# Replacements in an antibody Fv designed against the Tn916 excisionase

Target, the excisionase from transposon Tn916 of Streptococcus agalactiae serotype V: MKQTDIPIWERYTLTIEEASKYFRIGENKLRRLAEENKNANWLIMNGNRIQIKRKQFEKIIDTLDAI

Starting Fv, with heavy and light chains each numbered sequentially: VH: EVQLVQSGAEVKKPGASVKVSCKASGYTDEKDIDHWVRQAPGQGLEWIGGIVAGLELIKYRQKFQGRVTMTADTSTSTVYMELSSLRSEDTAVYYCARSFYNRYIRRPSFYLEVWGQGTLVTVSS VL: DVQVTQSPSSLSASVGDRVTITCRSSQSLSDEKARLRLSWYLHKPGKAPQLLIYEASKRASGVPDRFSGSGSGTDFTLTISSLQPEDFATYYCMQVDDGIYTFGQGTKVEIK

Computed backbone of the complex, before any changes:
Amino acid sequence: MKQTDIPIWERYTLTIEEASKYFRIGENKLRRLAEENKNANWLIMNGNRIQIKRKQFEKIIDTLDAI
Amino acid sequence: EVQLVQSGAEVKKPGASVKVSCKASGYTDEKDIDHWVRQAPGQGLEWIGGIVAGLELIKYRQKFQGRVTMTADTSTSTVYMELSSLRSEDTAVYYCARSFYNRYIRRPSFYLEVWGQGTLVTVSS
Amino acid sequence: DVQVTQSPSSLSASVGDRVTITCRSSQSLSDEKARLRLSWYLHKPGKAPQLLIYEASKRASGVPDRFSGSGSGTDFTLTISSLQPEDFATYYCMQVDDGIYTFGQGTKVEIK
């Protein structure tokens, strides 16, 4: 079976769509955060692909209403 | 108790850049937010943006997007704001300020509790 | 962007007067969220701004009890029950919406 069968809470990286579902944050907001923070440790920028490091972004979630 | 100490006044010409520093004394939580706010002569307070240095997270007011860069050096407890392509209307006092994270209820604060002393930036030819 | 408007823009008052300043926001937050995200600041020329009221109604440390805040939703009020000589300053409300921090235009309180 493929990597897409890994439960979302066990994946190391999430696409914008997956992160939006998992964190309940709008896709447009996530894209803006990524564009403003391209070199941040919670991101992997693969060409036009944006991937969010799930565990590192979990640390951020408590602050996102305030920033 | 946390104190914020800013770098000294700057005089710049139009088109140049300025970088203002804000050094914190005391404890910093990785989820604390450092903000930059300015006041031009005869104007009110204007929020520019903020940085969560410990989480490498930045937010800018749209007006400043493309001209402002906020960075941090966590080893020295210092955050920086750089404003480029300066114009005369950028003449202002620039303040850093801090919002604290409450780890007991796991919630950020939404207010600017501690302020730096301010840095006058003058843009003139 | 959220708009935050204070009223009045300026006022003249005497020591001992009761002063009321209002703050209106265009944000669409629930009443509970809006209260958590509304704060008031005092600013005198040559000094850093000072937090007075946080979470709409809570006094910051060291702030005299003549300062009080109230309101919810889009409408909030700062009241100074008996104006003192050190209270002549400019007052700002600030609202947070979606991680963007917006100050009102300020209310200058001057000596009559």
């Amino acid at each position: 079976m493929k990597q897409t069968d890994i439960p979302i809470w066990e994946r190391y990286t999430l696409t914008i769509e997956e992160a939006s579902k998992y964190f309940r944050i709008g896709e447009n907001k996530l894209r803006r955060l990524a564009e403003e923070n391209k070199n941040a440790n919670w991101l992997i920028m693969n060409g036009n692909r944006i991937q969010i490091k799930r565990k590192q972004f979990e640390k951020i979630i408590d602050t996102l209403d305030a920033i | 108790e946390v104190q914020l100490v800013q770098s000294g006044a700057e005089v710049k010409k139009p088109g140049a850049s300025v970088k203002v520093s804000c050094k914190a004394s005391g404890y910093t939580d990785e989820k604390d937010i450092d903000h930059w706010v300015r006041q031009a002569p005869g104007q009110g307070l204007e929020w520019i943006g903020g940085i969560v240095a410990g989480l490498e997270l930045i937010k800018y007011r749209q007006k400043f997007q493309g001209r402002v860069t906020m960075t941090a050096d966590t080893s020295t407890s210092t955050v920086y704001m750089e404003l480029s392509s300066l114009r005369s209307e950028d003449t202002a006092v620039y303040y850093c300020a801090r919002s604290f994270y409450n780890r007991y209820i796991r919630r950020p604060s939404f207010y600017l509790e501690v302020w730096g002393q301010g840095t006058l930036v003058t843009v003139s030819s | 962007d959220v708009q935050v408007t204070q009223s009045p823009s300026s006022l003249s008052a005497s020591v001992g007067d009761r002063v009321t300043i209002t703050c209106r926001s265009s944000q669409s937050l629930s009443d509970e969220k809006a209260r958590l995200r509304l704060s008031w600041y005092l600013h005198k020329p040559g000094k850093a701004p000072q937090l007075l009221i946080y979470e709409a109604s809570k006094r910051a440390s060291g702030v005299p009890d003549r300062f009080s805040g109230s309101g919810s939703g889009t409408d909030f009020t700062l009241t100074i029950s008996s104006l003192q000589p050190e209270d002549f300053a400019t007052y700002y409300c600030m609202q947070v919406d979606d991680g963007i921090y917006t100050f009102g235009q300020g209310t200058k309180v001057e000596i009559k």

All structures and binding effects described here were computed, and none was measured.

## The heavy-chain loops and CDR-L3

The first mutant was heavy Lys31Tyr/Leu57Val. Lys31 had formed a salt bridge with target Asp62 and touched Thr63, while Leu57 lay against target Ile60 and Ile67. Should the pair be adopted, the model indicated, the target would be held about equally tightly. Tyr31 made no lasting contact and Val57 kept only target Ile60, suggesting that the salt bridge was dispensable. The starting design remained the parent, the running best from which each mutant was made.

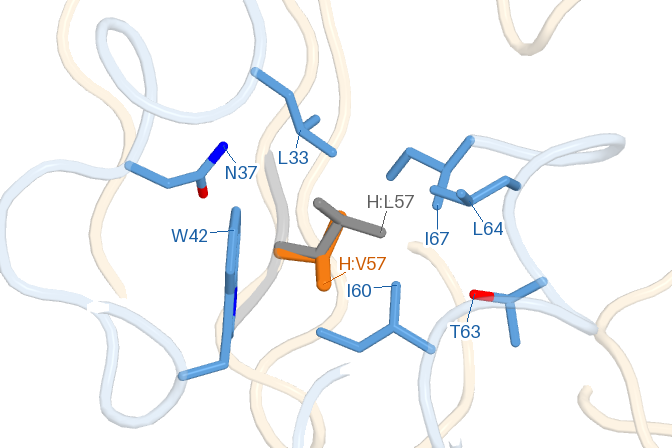
Heavy Leu57Val near target Ile60 and Ile67, with the old side chain gray, the new one orange and target residues blue. These views use one predicted model apiece and draw its polar contacts as dashes; the text goes by what most predictions agree on, which may be fewer bonds.

In heavy Glu56His/light Gly99Met, Glu56 had contacted target Ala40, Asn41 and Trp42, and Gly99 had grazed target residues 65–67. Predicted binding was slightly impaired. Met99 gained contact with target Leu64, Ala66 and Ile67, but the pose shifted and His56 lacked the glutamate's hydrogen bond to the target Asn41 backbone, which may have outweighed the gain.

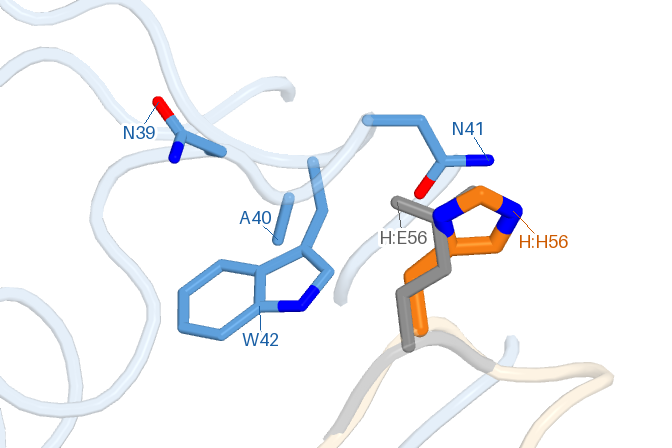
Heavy Glu56His beside target Ala40, Asn41 and Trp42.

Heavy Arg106Lys altered a residue in marginal contact with target Asp62. With it, the modelled hold on the target was essentially unchanged. Lys106 found no stable partner, consistent with a peripheral position.

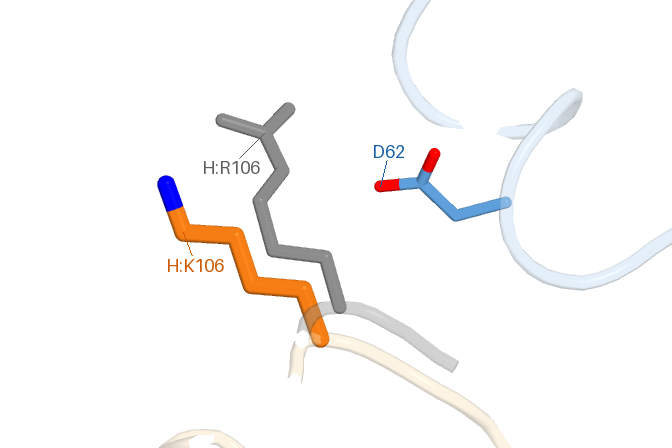
Heavy Arg106Lys with target Asp62.

Heavy Leu55Thr/Lys59Phe changed CDR-H2, where Leu55 had rested on target Lys59 and Ile60 and bonded through its backbone to Trp42. Heavy Lys59 had hydrogen-bonded to the target Ile67 backbone. What the pair did was greatly reduce predicted binding. No reliable pose emerged, so contacts could not show which replacement was responsible.

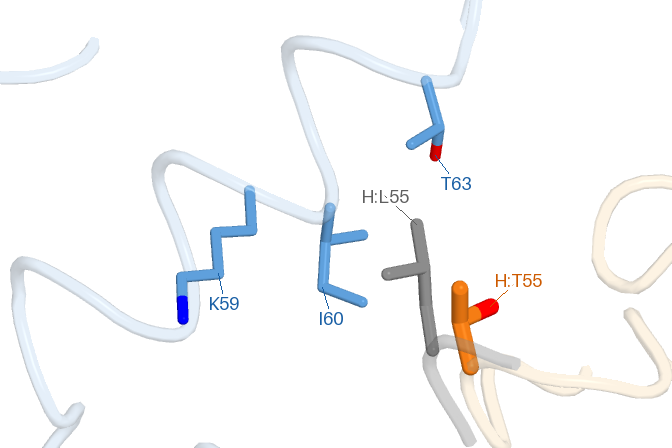
Heavy Leu55Thr with target Lys59, Ile60 and Thr63.

Light Gly99Tyr added a side chain where CDR-L3 had only skimmed target Asp65, Ala66 and Ile67. The computation flagged a possible slight affinity gain, and the mutant became the parent. Tyr99 lay against target Leu64 and Ala66 and hydrogen-bonded to Asp65. A ring bearing a hydroxyl probably suited this mix of nonpolar and acidic surface, although heavy Ile33 and Val52 lost contacts nearby.

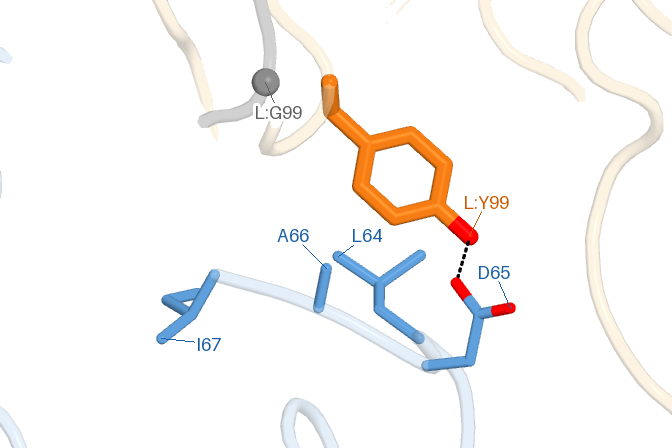
Light Gly99Tyr beside target Leu64, Asp65, Ala66 and Ile67.

## CDR-H2 and CDR-H3

In heavy Leu57Phe/Phe110Tyr, Leu57 had touched target Ile60 and Phe110 had scarcely reached target Asp65. With these replacements adopted, the target was expected to be held more tightly, and both were carried forward. Phe57 spanned a hydrophobic patch of target Leu33, Trp42, Ile60, Leu64 and Ile67, while Tyr110 hydrogen-bonded to target Asp65. Either the broader packing or the added hydroxyl could have helped.

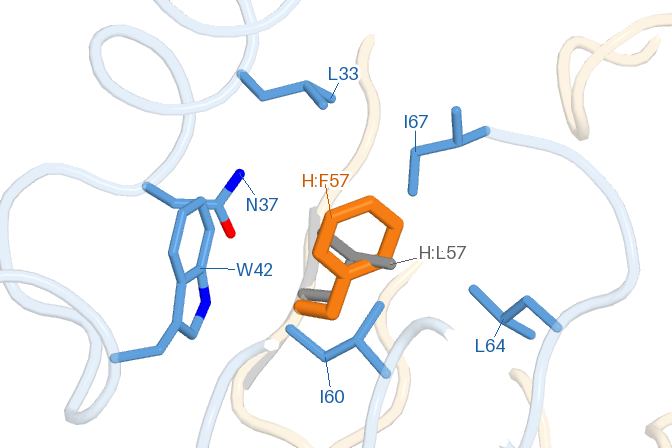
Heavy Leu57Phe among target Leu33, Trp42, Ile60, Leu64 and Ile67.

Heavy Arg106Tyr/Tyr110His replaced an arginine that brushed target Asp62 and Thr63, and the tyrosine bonded to target Asp65. Computed binding was roughly preserved, and the parent was retained. Tyr106 stayed marginal and His110 kept the hydrogen bond, suggesting that either polar ring could serve the aspartate.

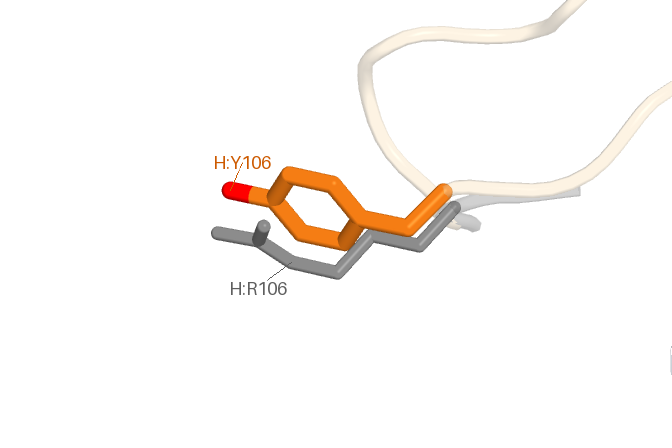
Heavy Arg106Tyr, with no target residue near enough to be drawn.

In heavy Ile58His/Pro108Ser, the Ile58 backbone had bonded to target Asn37, and Pro108 had rested on target Leu64. With this pair, the predicted hold loosened. His58 added hydrogen bonds to target Glu36 and Asn37, and Ser108 made a backbone bond to target Thr63. These perhaps failed to repay lost nonpolar packing, including that of the proline and of heavy Phe57 on target Ile67, since polar groups must shed water to pair.

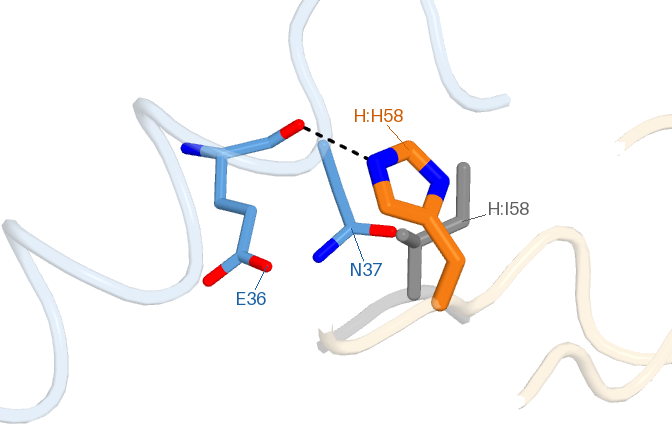
Heavy Ile58His beside target Glu36 and Asn37.

Heavy Phe57Leu removed the ring spanning the hydrophobic patch. In essence, it left predicted binding as it was, and Phe57 stayed in the parent. Leu57 touched only target Ile60, while heavy Tyr60, Gln62 and Gln65 picked up target Arg32. Those contacts may have compensated, but the result pointed to heavy Tyr110 as the likelier source of the earlier gain.

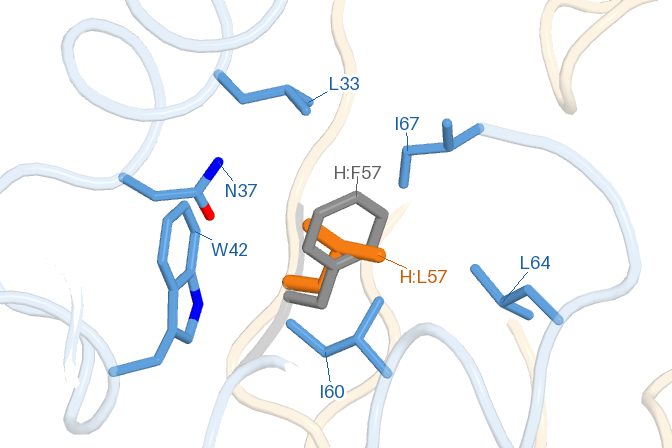
Heavy Phe57Leu with target Leu33, Trp42, Ile60, Leu64 and Ile67.

## CDR-H2 with CDR-H1 and the light-chain loops

Heavy Glu56Gln/light Leu38Thr changed the glutamate contacting target Ala40, Asn41 and Trp42, and a leucine with no persistent target contact. The pair registered as a possible slight gain in computed affinity and entered the parent. Gln56 reproduced the glutamate's interactions and Thr38 remained out of contact, so the contacts did not explain the gain.

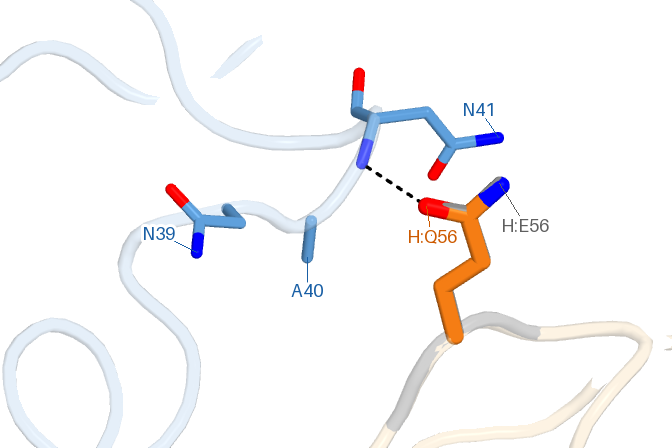
Heavy Glu56Gln beside target Asn39, Ala40 and Asn41.

In heavy Leu55Glu/Gln56Thr, Leu55 had lain against target Lys59, Ile60 and Thr63, and Gln56 had engaged target residues 40–42. Were both adopted, the model indicated, the target would be held far more weakly. The Fv could not be placed with confidence. Burying a carboxylate on a largely nonpolar surface was a plausible cause, though shortening residue 56 may also have mattered.

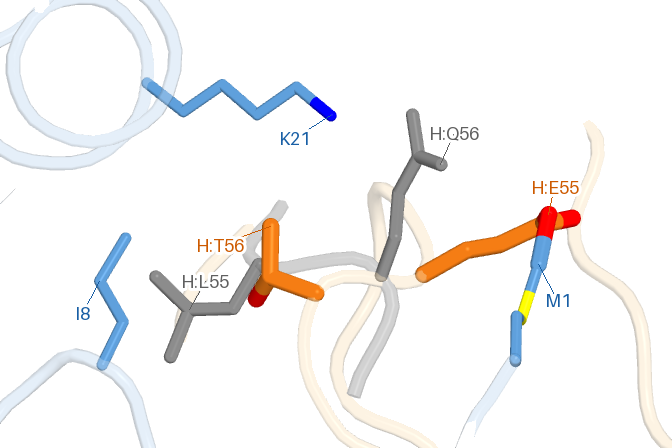
Heavy Leu55Glu/Gln56Thr, with the parent laid onto the new pose, near target Met1, Ile8 and Lys21.

Heavy Phe57Leu was then made in the updated parent, where the ring covered the same hydrophobic patch. Predicted binding was approximately preserved, and the parent stood. Leu57 again kept only target Ile60, and heavy Tyr60 and Gln65 bonded to target Arg32. The ring's wider reach apparently offered little net advantage.

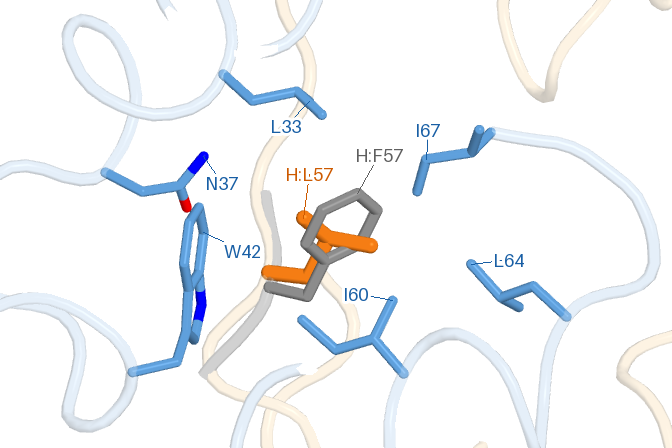
Heavy Phe57Leu near target Trp42, Ile60 and Leu64.

Heavy Leu55Met/Phe57Thr replaced both residues that lay against target Ile60 and its neighbors. With these replacements, the modelled hold loosened sharply, and no dependable pose was found. Small, polar threonine may have served the patch poorly, but its effect was not separated from that of methionine.

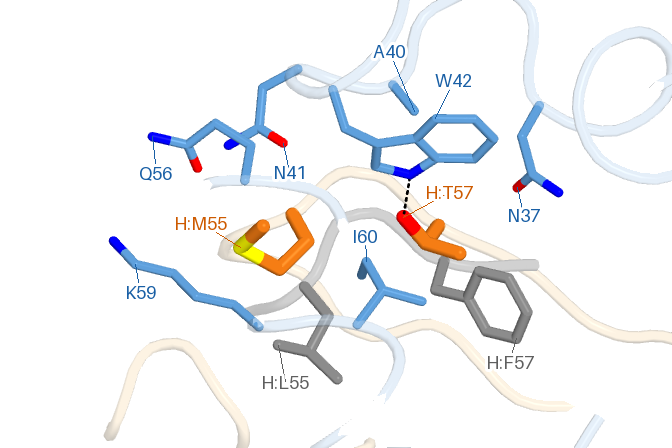
Heavy Leu55Met/Phe57Thr with target Trp42, Lys59 and Ile60.

Heavy Gln56Thr/light Tyr99Gly shortened the residue bonded to the target Asn41 backbone and removed the ring contacting target residues 64–66. The net effect was a large reduction in predicted binding. Thr56 still hydrogen-bonded to target Asn41 but lost its backbone and Ala40, while Gly99 merely grazed target Ala66 and Ile67. Heavy Lys59 also approached the like charge of target Lys29. Because introducing Tyr99 had helped only slightly, several losses probably combined.

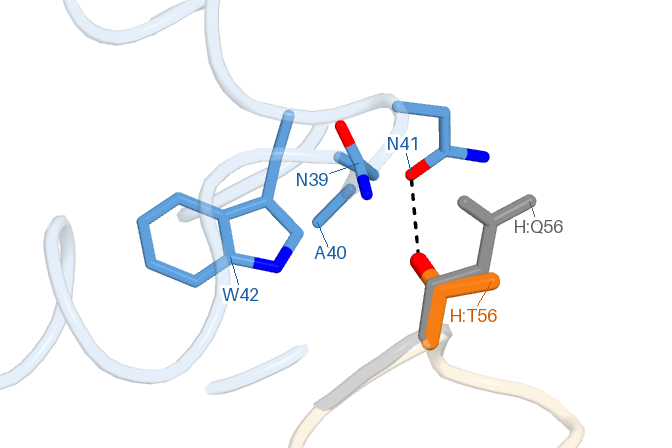
Heavy Gln56Thr beside target Ala40, Asn41 and Trp42.

In heavy Lys31Thr/Phe57Trp, Lys31 had touched target Thr63 and Phe57 had occupied the hydrophobic patch. The prediction flagged a possible large affinity loss. Thr31 lost steady contact, whereas Trp57 kept all the earlier ring's partners and also reached the target's own Phe57. Heavy Lys59, however, lost its bond to the target Ile67 backbone. The bulkier ring may have displaced its neighbors, although Thr31 could not be excluded as a cause.

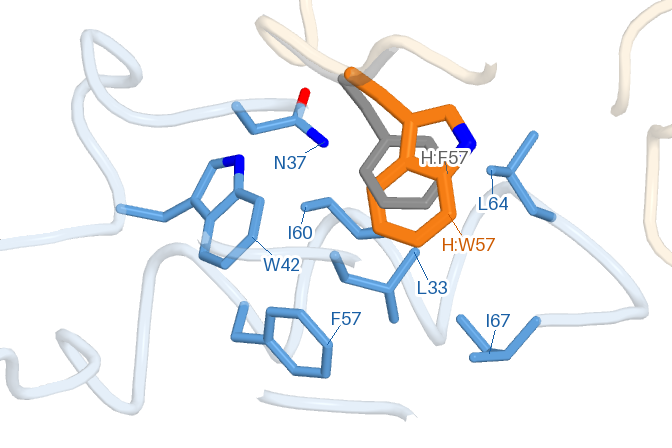
Heavy Phe57Trp among target Leu33, Trp42, Phe57, Ile60 and Ile67.

Heavy Leu55Glu/Lys59Leu changed the leucine on target Lys59, Ile60 and Thr63, and the lysine that touched target Leu33 and bonded to the Ile67 backbone. On adoption of this pair, the target was expected to be held much more weakly. The pose was uncertain, leaving a buried charge and a missing hydrogen-bond donor as conjectures.

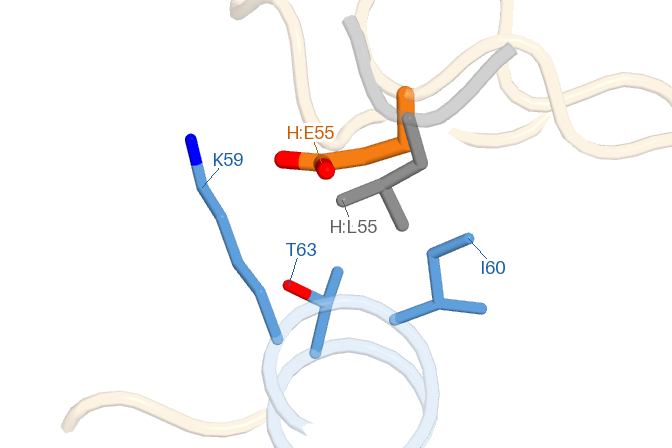
Heavy Leu55Glu with target Lys59, Ile60 and Thr63.

In heavy Lys31His/Leu55Lys, both original residues had touched target Thr63, with Leu55 also meeting target Lys59 and Ile60. Computed binding was severely impaired, and no trustworthy arrangement emerged. The new lysine may have disrupted nonpolar packing or been repelled by target Lys59, though it was not tested apart from His31.

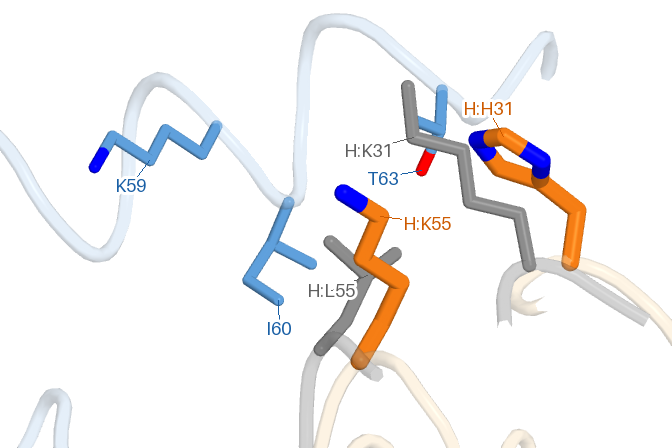
Heavy Lys31His/Leu55Lys with target Lys59, Ile60 and Thr63.

Heavy Gln56Met/Phe57Tyr altered the contacts with target residues 40–42 and with the hydrophobic patch. With both in place, the predicted grip loosened. Met56 still lay against target Ala40 and Asn41 but lacked the bond to the Asn41 backbone, and Tyr57 no longer touched target Trp42. Removing a useful polar group and adding one in nonpolar surroundings could each have contributed.

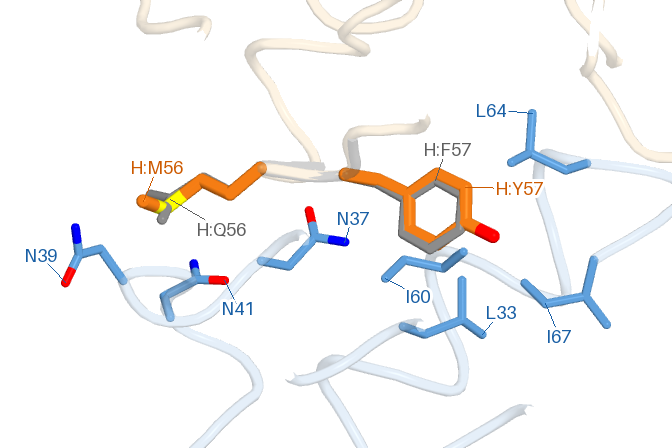
Heavy Gln56Met/Phe57Tyr with target Leu33, Asn41, Ile60 and Leu64.

Light Tyr99Ile replaced the ring that rested on target Leu64 and Ala66 and bonded to Asp65. What it did was reduce predicted binding. Ile99 only brushed target Leu33, Ala66 and Ile67, and heavy Lys59 traded its contacts with target Leu33 and Ile67 for a salt bridge to Glu36, close to the like charge of Arg32. Hydrophobicity alone apparently could not substitute for tyrosine's reach and hydroxyl.

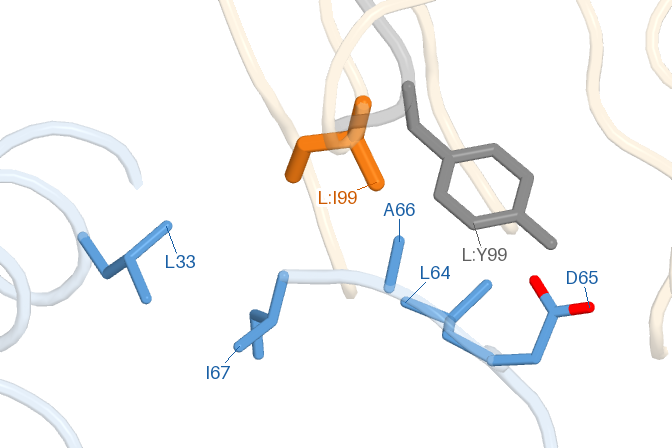
Light Tyr99Ile near target Leu64, Asp65, Ala66 and Ile67.

## The whole interface

The best design carried heavy Glu56Gln/Leu57Phe/Phe110Tyr and light Leu38Thr/Gly99Tyr. It was predicted to bind far better than the starting Fv, and its interface was modelled with confidence.

Final sequence: VH: EVQLVQSGAEVKKPGASVKVSCKASGYTDEKDIDHWVRQAPGQGLEWIGGIVAGLQFIKYRQKFQGRVTMTADTSTSTVYMELSSLRSEDTAVYYCARSFYNRYIRRPSYYLEVWGQGTLVTVSS VL: DVQVTQSPSSLSASVGDRVTITCRSSQSLSDEKARLRTSWYLHKPGKAPQLLIYEASKRASGVPDRFSGSGSGTDFTLTISSLQPEDFATYYCMQVDDYIYTFGQGTKVEIK

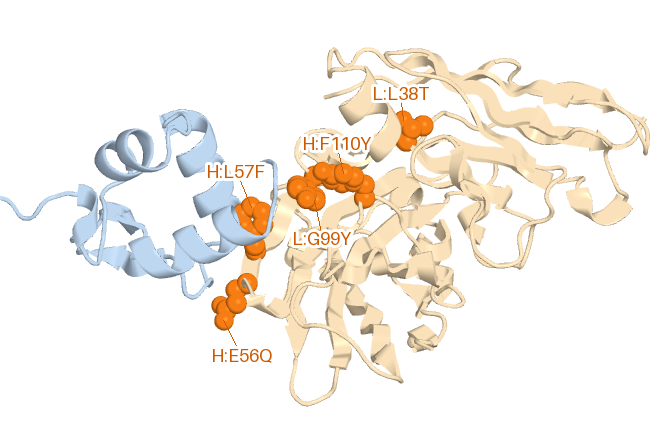
The final complex, with the target pale blue, the Fv pale orange and side chains differing from the start as orange spheres.

The predictions favored surrounding target Asp65 with hydrogen-bond donors, namely light Tyr99 and heavy Tyr110, alongside salt bridges from heavy Arg107 and light Arg37. At light 99, tyrosine outperformed glycine and isoleucine in single replacements. At heavy 110, histidine also appeared acceptable, while heavy 106 tolerated change.

In CDR-H2, the predictions favored leucine at heavy 55, a side chain able to bond to the target Asn41 backbone at heavy 56, such as glutamine, and phenylalanine or leucine at heavy 57 against target Ile60. They argued against replacing heavy Leu55 or Lys59, against threonine, tyrosine or tryptophan at heavy 57, and against the polar pair at heavy 58 and 108, although all that evidence came from double mutants. Added contacts alone did not ensure better predicted binding, particularly when existing ones were lost.